Researcher: The target is the acetolactate synthase 3 regulatory subunit domain protein from Sphingomonadales, or possibly one domain of it. Our binder is a 78-residue minibinder.

Target sequence: MNDKIRIDFAMAEGAVLRVLGLIERRGYRLCAIGMTEHEDGETASMELEIAARDAGRDLAVLDRQIRRLVGIRAVARFPMPMASAA

Starting binder: MEEVLRRLEEDGLRELVRRTPKATLTIYAWRAEDGGYRMLSWRRDRRGRREEVRFKPAASLEELLRLVREEVEAFDAE

Modelled complex:
């Protein structure tokens, strides 16, 4: 079963890559991603579907780590459909 | 493109942004832990209705650069 995370962030150089790099370093594979720019033009959401490479990974740990990254405004875990099917 | 290669070799991560008055294209490219590459492109119309996200694997750096070039060329043709 894949995990689904929504992350709200301030759009700035490197913000998305810092999240993606952290996910890779913590032993997750990115399965799908959606992106939505907010109306303010300064913040956005990314919607990630990820799978742990090994059993025993704790998603709560990843959640806390993401929230500490510069520019991250919120992290939510939940099942949700990913919008990007291109 | 040599800059993209250098950054990918050094950090495994690269972000490219291309803006026009009508739209923004952001391309993220990185080396995955499995040894392959990934490209994510995010296109946003300034009028706010057309967002496209494409997420594609690449087996080699050459294929990754081809995918990036295709995305930029498609964006510029709009």

What is the site like?

Modeller: The target offers a helical surface with V16, L17, L20 and E24, a nearby loop with M11, E13 and G14, and a strand running from L30 to E37. The binder meets these mainly with its four strands. All structures and binding effects here are computed predictions, not laboratory measurements.

Researcher: Take the starting design as the reference, which a mutant replaces only by outranking it. What does E15M do, on the binder's first strand?

Modeller: It ranks worse. The glutamate hydrogen-bonds to the backbone of target G14, whereas methionine only grazes target L17. That slight nonpolar contact seems a poor exchange for the bond.

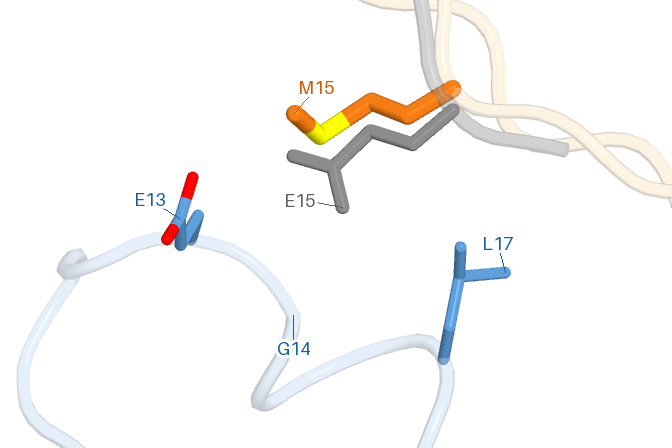
E15M near target E13, G14 and L17, with the old side chain gray, the new one orange and target residues blue. Here and below, any dashes link polar atoms that lie close in one sampled model; the discussion ignores those that don't recur across predictions.

Researcher: And W42I, on the third strand?

Modeller: It ranks far worse, with no reliable binding pose. The tryptophan lies against target M11, M35, E37 and A44. Isoleucine is hydrophobic too, but probably too small to cover the same patch.

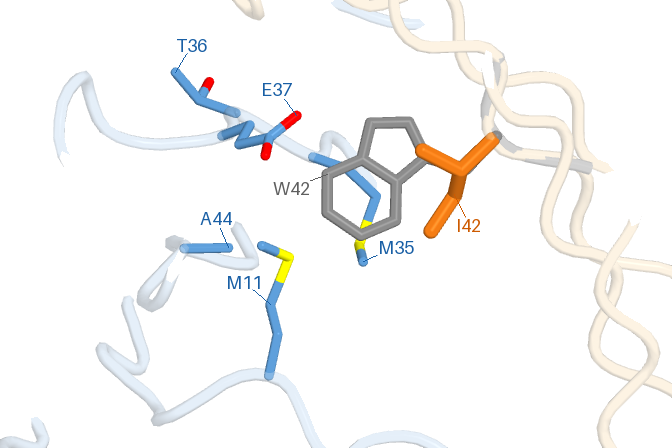
W42I overlaid on the reference pose, with target M11, M35, E37 and A44.

Researcher: What about E51Q, on the fourth strand?

Modeller: The swap is computed to be favorable, and this mutant becomes the reference. Like glutamate, glutamine rests against target T36 and E37 and hydrogen-bonds to the E37 backbone. The likely benefit is removing a negative charge beside an acidic residue. Binder W30 also gains contact with target L17.

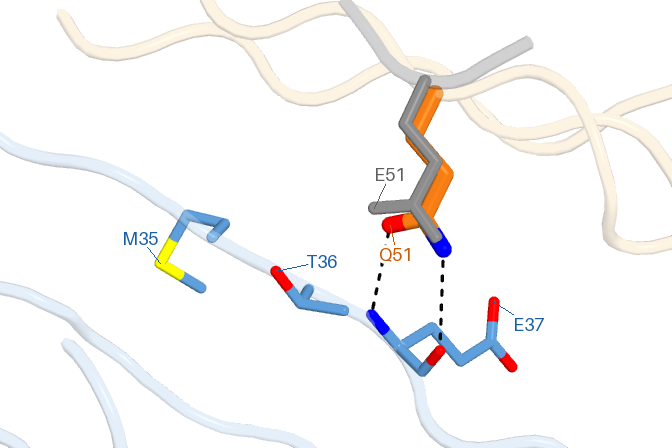
E51Q beside target M35, T36 and E37.

Researcher: How does K56V, on the same strand, compare?

Modeller: It is predicted to be neutral, so the lysine stays. Neither side chain has a lasting contact with the target. Binder E33 comes near the like charge of target E24, without evident cost.

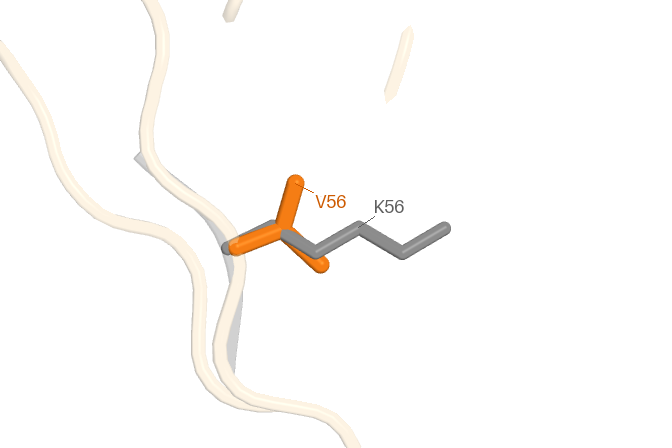
K56V, with no target residue close enough to draw.

Researcher: And R14K, on the first strand?

Modeller: It ranks lower. Both side chains merely brush target L17, so the local contacts don't explain it. Binder R38 does end up near target R53, and repulsion between these positive charges may contribute.

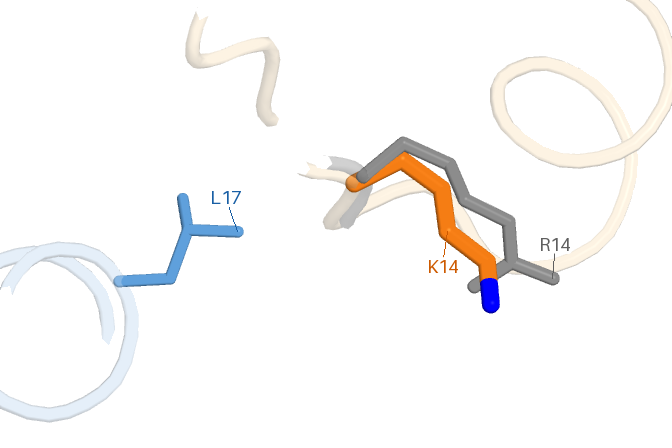
R14K near target L17.

Researcher: Suppose E15D, E33M, R44M and V53L go in together.

Modeller: That mutant ranks far lower and cannot be placed dependably. In the reference, binder E15 bonds to target G14, the backbone of loop residue E33 bonds to target E24, binder R44 forms a salt bridge with target E37, and binder V53 touches target M35. Methionine cannot keep the salt bridge, and aspartate has less reach than glutamate, but the swaps' effects can't be separated.

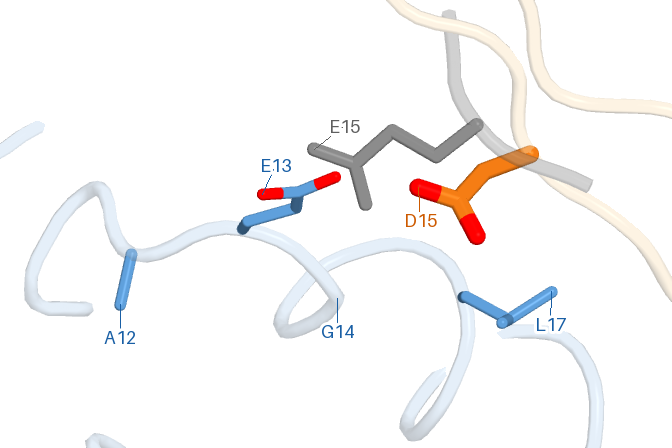
E15D near target E13, G14 and L17.

Researcher: What about E10D, Y28F, W30F and E33R?

Modeller: The set is computed to be strongly unfavorable, with no trustworthy pose. On the binder's second strand, Y28 covers target V16 and L17, while W30 contacts target L17, L20, L30 and I33 and hydrogen-bonds to E24. Phenylalanine lacks tryptophan's ring NH and some of its area, which could matter. But binder E33, next to target E24, changes too, as does E10, a helix residue with no regular target contact.

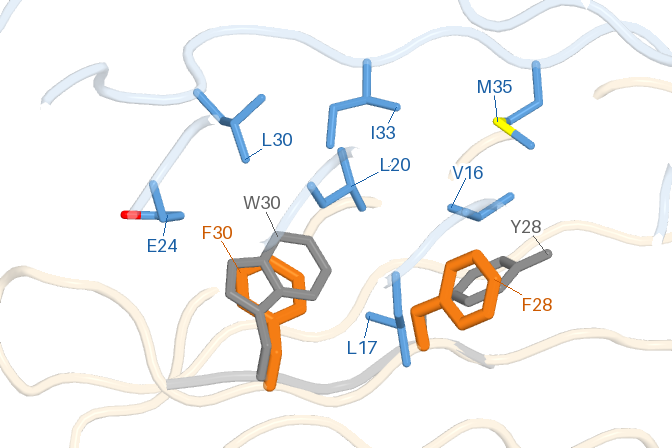
W30F and Y28F overlaid on the reference pose, with target V16, L17, L20 and E24.

Researcher: And R44S alone, on the third strand?

Modeller: It is predicted to be highly deleterious, and the binder's placement becomes uncertain. Arginine lies along target E37 and pairs with its charge. Serine is short and uncharged, so this single swap suggests that the pairing is an anchor.

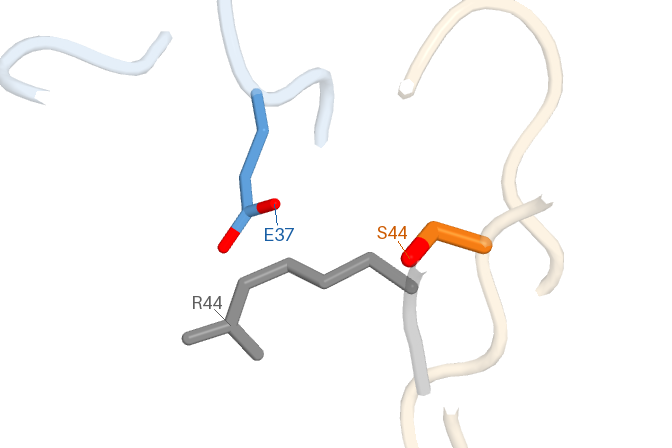
R44S beside target E37.

Researcher: What happens with F55M, on the fourth strand?

Modeller: The modelled interaction gets weaker. Phenylalanine spreads across target L30, C31, A32 and I33, while methionine retains only L30. A flat ring appears to cover this stretch better than a flexible chain.

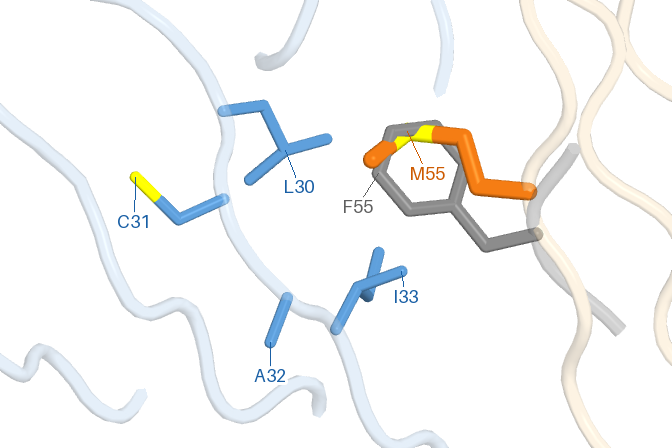
F55M against target L30, C31, A32 and I33.

Researcher: How about R14M, E15Q, R44Q and F55D together?

Modeller: They rank far worse, leaving no credible pose. The mutant gives up the salt bridge to target E37 and puts a charge where a ring met target L30 and I33. It also alters the binder residues beside target G14 and L17. Any of these could contribute.

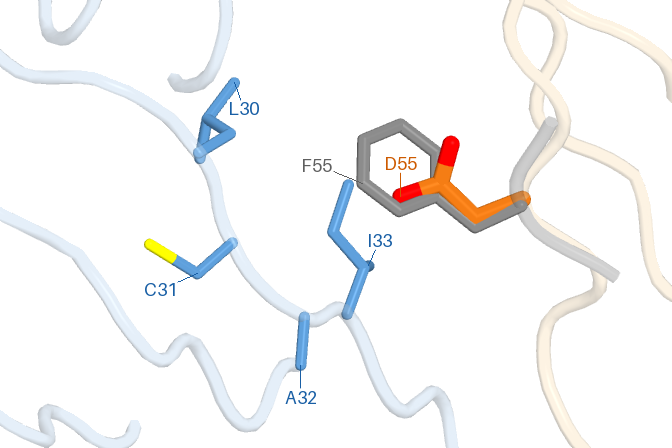
F55D overlaid on the reference pose, with target L30, C31, A32 and I33.

Researcher: And D34E, in the binder's loop after the second strand?

Modeller: It ranks higher and becomes the reference, keeping E51Q. Aspartate hardly reaches target R53, but the longer glutamate forms a salt bridge with it. That plausibly outweighs sitting near the negative charge of target E24, and binder L13 losing contact with target L17.

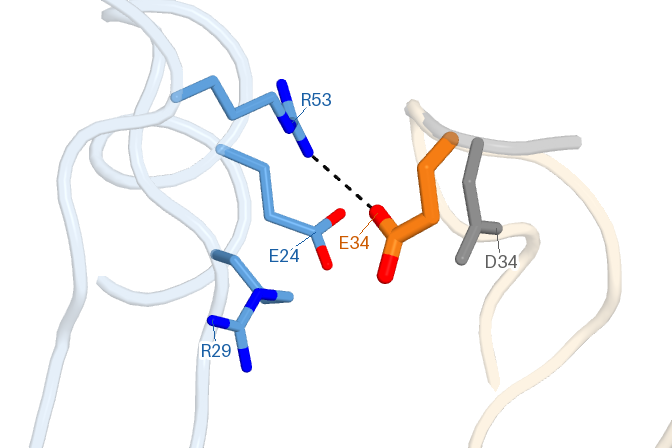
D34E with target E24, R29 and R53.

Researcher: What does E15I do?

Modeller: It is computed to be unfavorable. Isoleucine touches target E13 and L17, and binder V53 gains contact with target G34, but the hydrogen bond to target G14 is gone. As with methionine, nonpolar contact apparently doesn't make up for it.

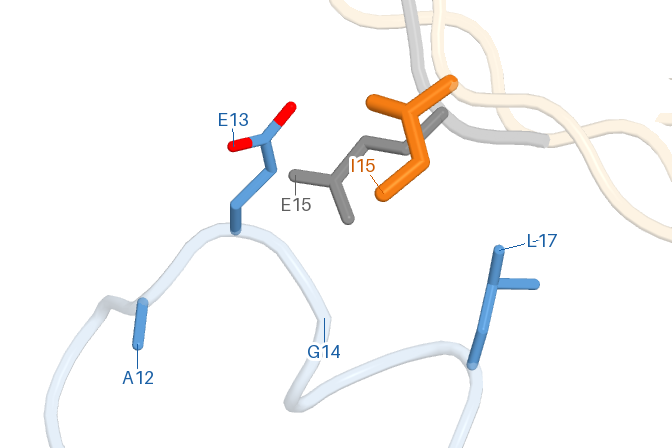
E15I near target E13, G14 and L17.

Researcher: And E70A, in the binder's second helix?

Modeller: It ranks about the same and isn't kept. Neither glutamate nor alanine engages the target there, which fits the lack of effect.

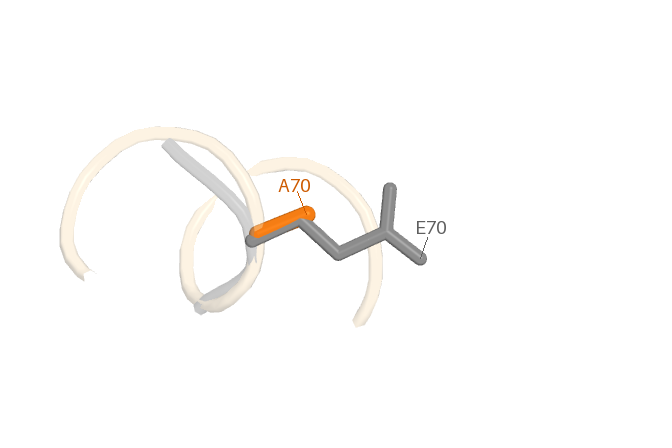
E70A, with no target residue within drawing range.

Researcher: What about R14Y, Y28F, R31H and V53E?

Modeller: The mutant ranks far lower, and its pose is unreliable. Binder R14 and R31 only skim target L17 and E24, respectively, while binder Y28 sits on target V16 and L17. V53E puts a charge against the nonpolar target M35, making it a reasonable suspect, though it isn't tested alone.

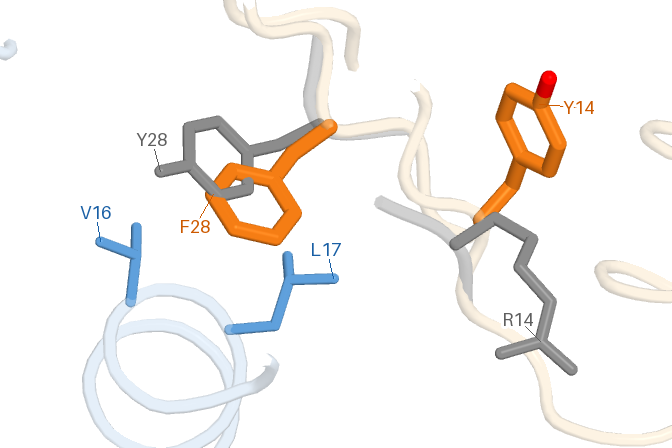
Y28F and R14Y overlaid on the reference pose, with target V16 and L17.

Researcher: How do E34D, Q51S, V53T and F55L fare?

Modeller: Together they weaken the modelled interaction. Binder D34 loses the salt bridge to target R53, and binder L55 keeps target L30 but not I33. Binder S51 bonds to the backbone of target M35 instead of E37, and binder T53 adds a bond to the backbone of target I33. The new bonds and a few added contacts seem not to offset the losses, but no one swap can be blamed.

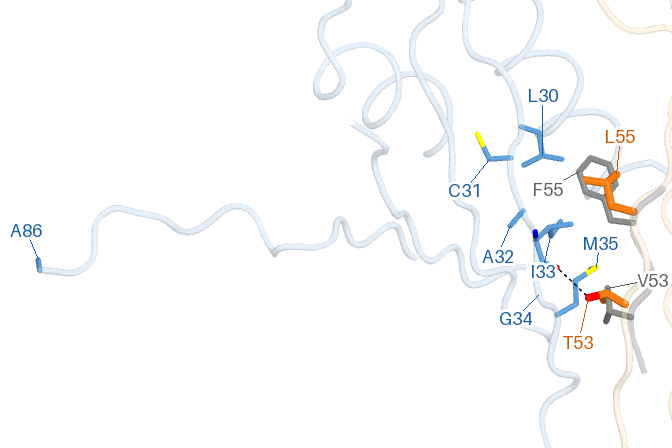
F55L and V53T along the target strand from L30 to M35.

Researcher: And E15R, Y28F, W42L and Q51E?

Modeller: That combination is predicted to be very deleterious, with no convincing pose. It reverses the charge beside target G14, removes a hydroxyl from the ring over target V16 and L17, shrinks the side chain covering target M11 and M35, and restores an acid beside target E37. W42L recalls the isoleucine result, but the cause may be shared.

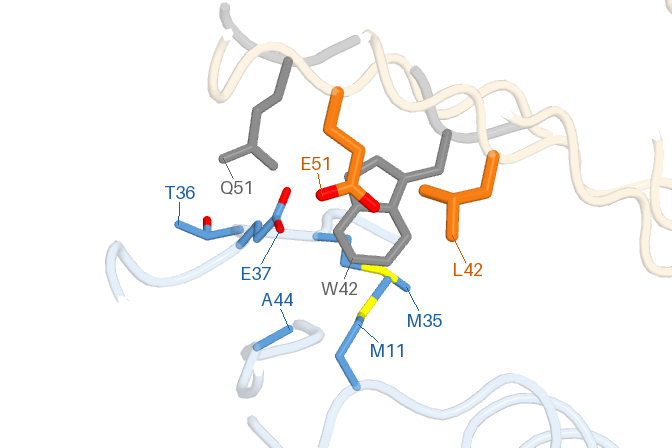
Q51E and W42L with target M11, M35, T36, E37 and A44.

Researcher: What about E15H alone?

Modeller: It ranks worse. Histidine hydrogen-bonds to target E13 rather than the G14 backbone, and binder W42 loses contact with target A44. Together with methionine and isoleucine, this suggests that the particular bond to target G14 matters, beyond simply having a polar side chain.

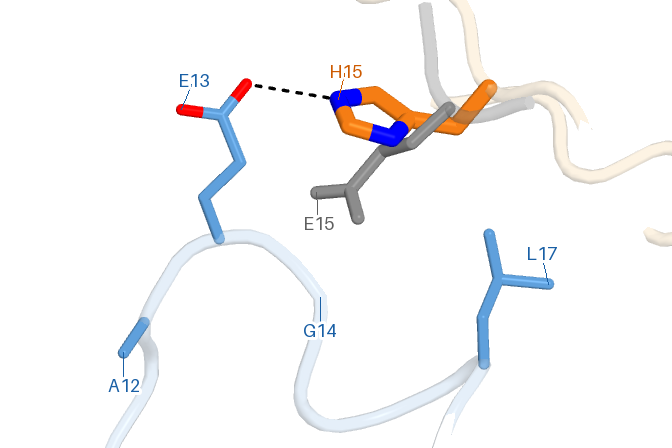
E15H near target E13, G14 and L17.

Researcher: And R7A, L13M, E52R and E62A?

Modeller: The mutant ranks better and becomes the reference. On the binder's first strand, M13 reaches target L17, which the leucine no longer steadily touched. Binder positions 7 and 62, in the helices, and 52, on the fourth strand, have no consistent target contact before or after. The added nonpolar contact is a plausible reason, but the credit belongs to the set.

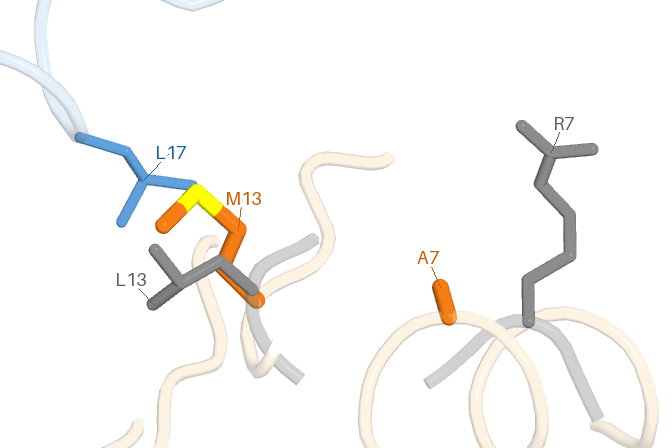
L13M and R7A, with target L17.

Researcher: Which design comes out best overall?

Modeller: That last one, which ranks far better than the start and has a confidently predicted interface. It carries R7A, L13M, D34E, E51Q, E52R and E62A.

Final binder: MEEVLRALEEDGMRELVRRTPKATLTIYAWRAEEGGYRMLSWRRDRRGRRQRVRFKPAASLAELLRLVREEVEAFDAE

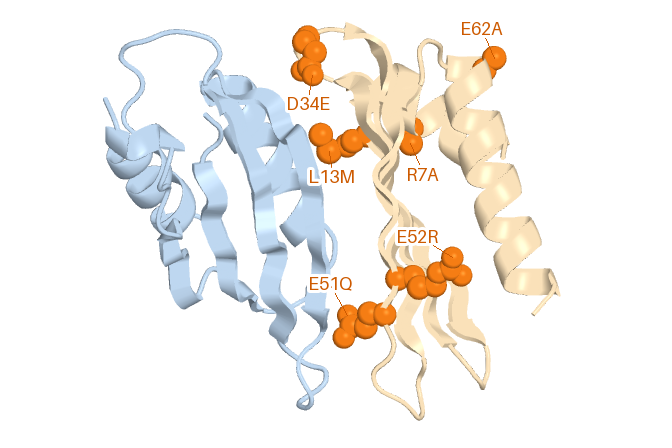
The final complex, with the target pale blue, the binder pale orange and side chains that differ from the start as orange spheres.

Researcher: So what does this target want from a binder?

Modeller: The predictions favor broad aromatic coverage of its nonpolar surfaces. That means binder W42 over target M11, M35 and A44, and binder F55 along target L30 to I33. Binder M13, Y28 and W30 surround target L17, with W30 also bonding to target E24, while binder L40 and V53 meet target I33 and M35. Those positions are less directly tested, since none was changed alone.

Among polar contacts, the predictions favor binder R44 paired with target E37, neutral Q51 bonding to that residue's backbone, and binder E15 bonding to the backbone of target G14. Glutamate is preferred to aspartate at binder position 34, although its salt bridge to target R53 isn't seen in the final model. Arginine is preferred to lysine at binder position 14, for unclear reasons.

They argue against replacing the binder's rings at 42 and 55 with smaller or more flexible side chains, dropping the arginine at 44, placing an acid at 51, or trading away the hydrogen bond at 15.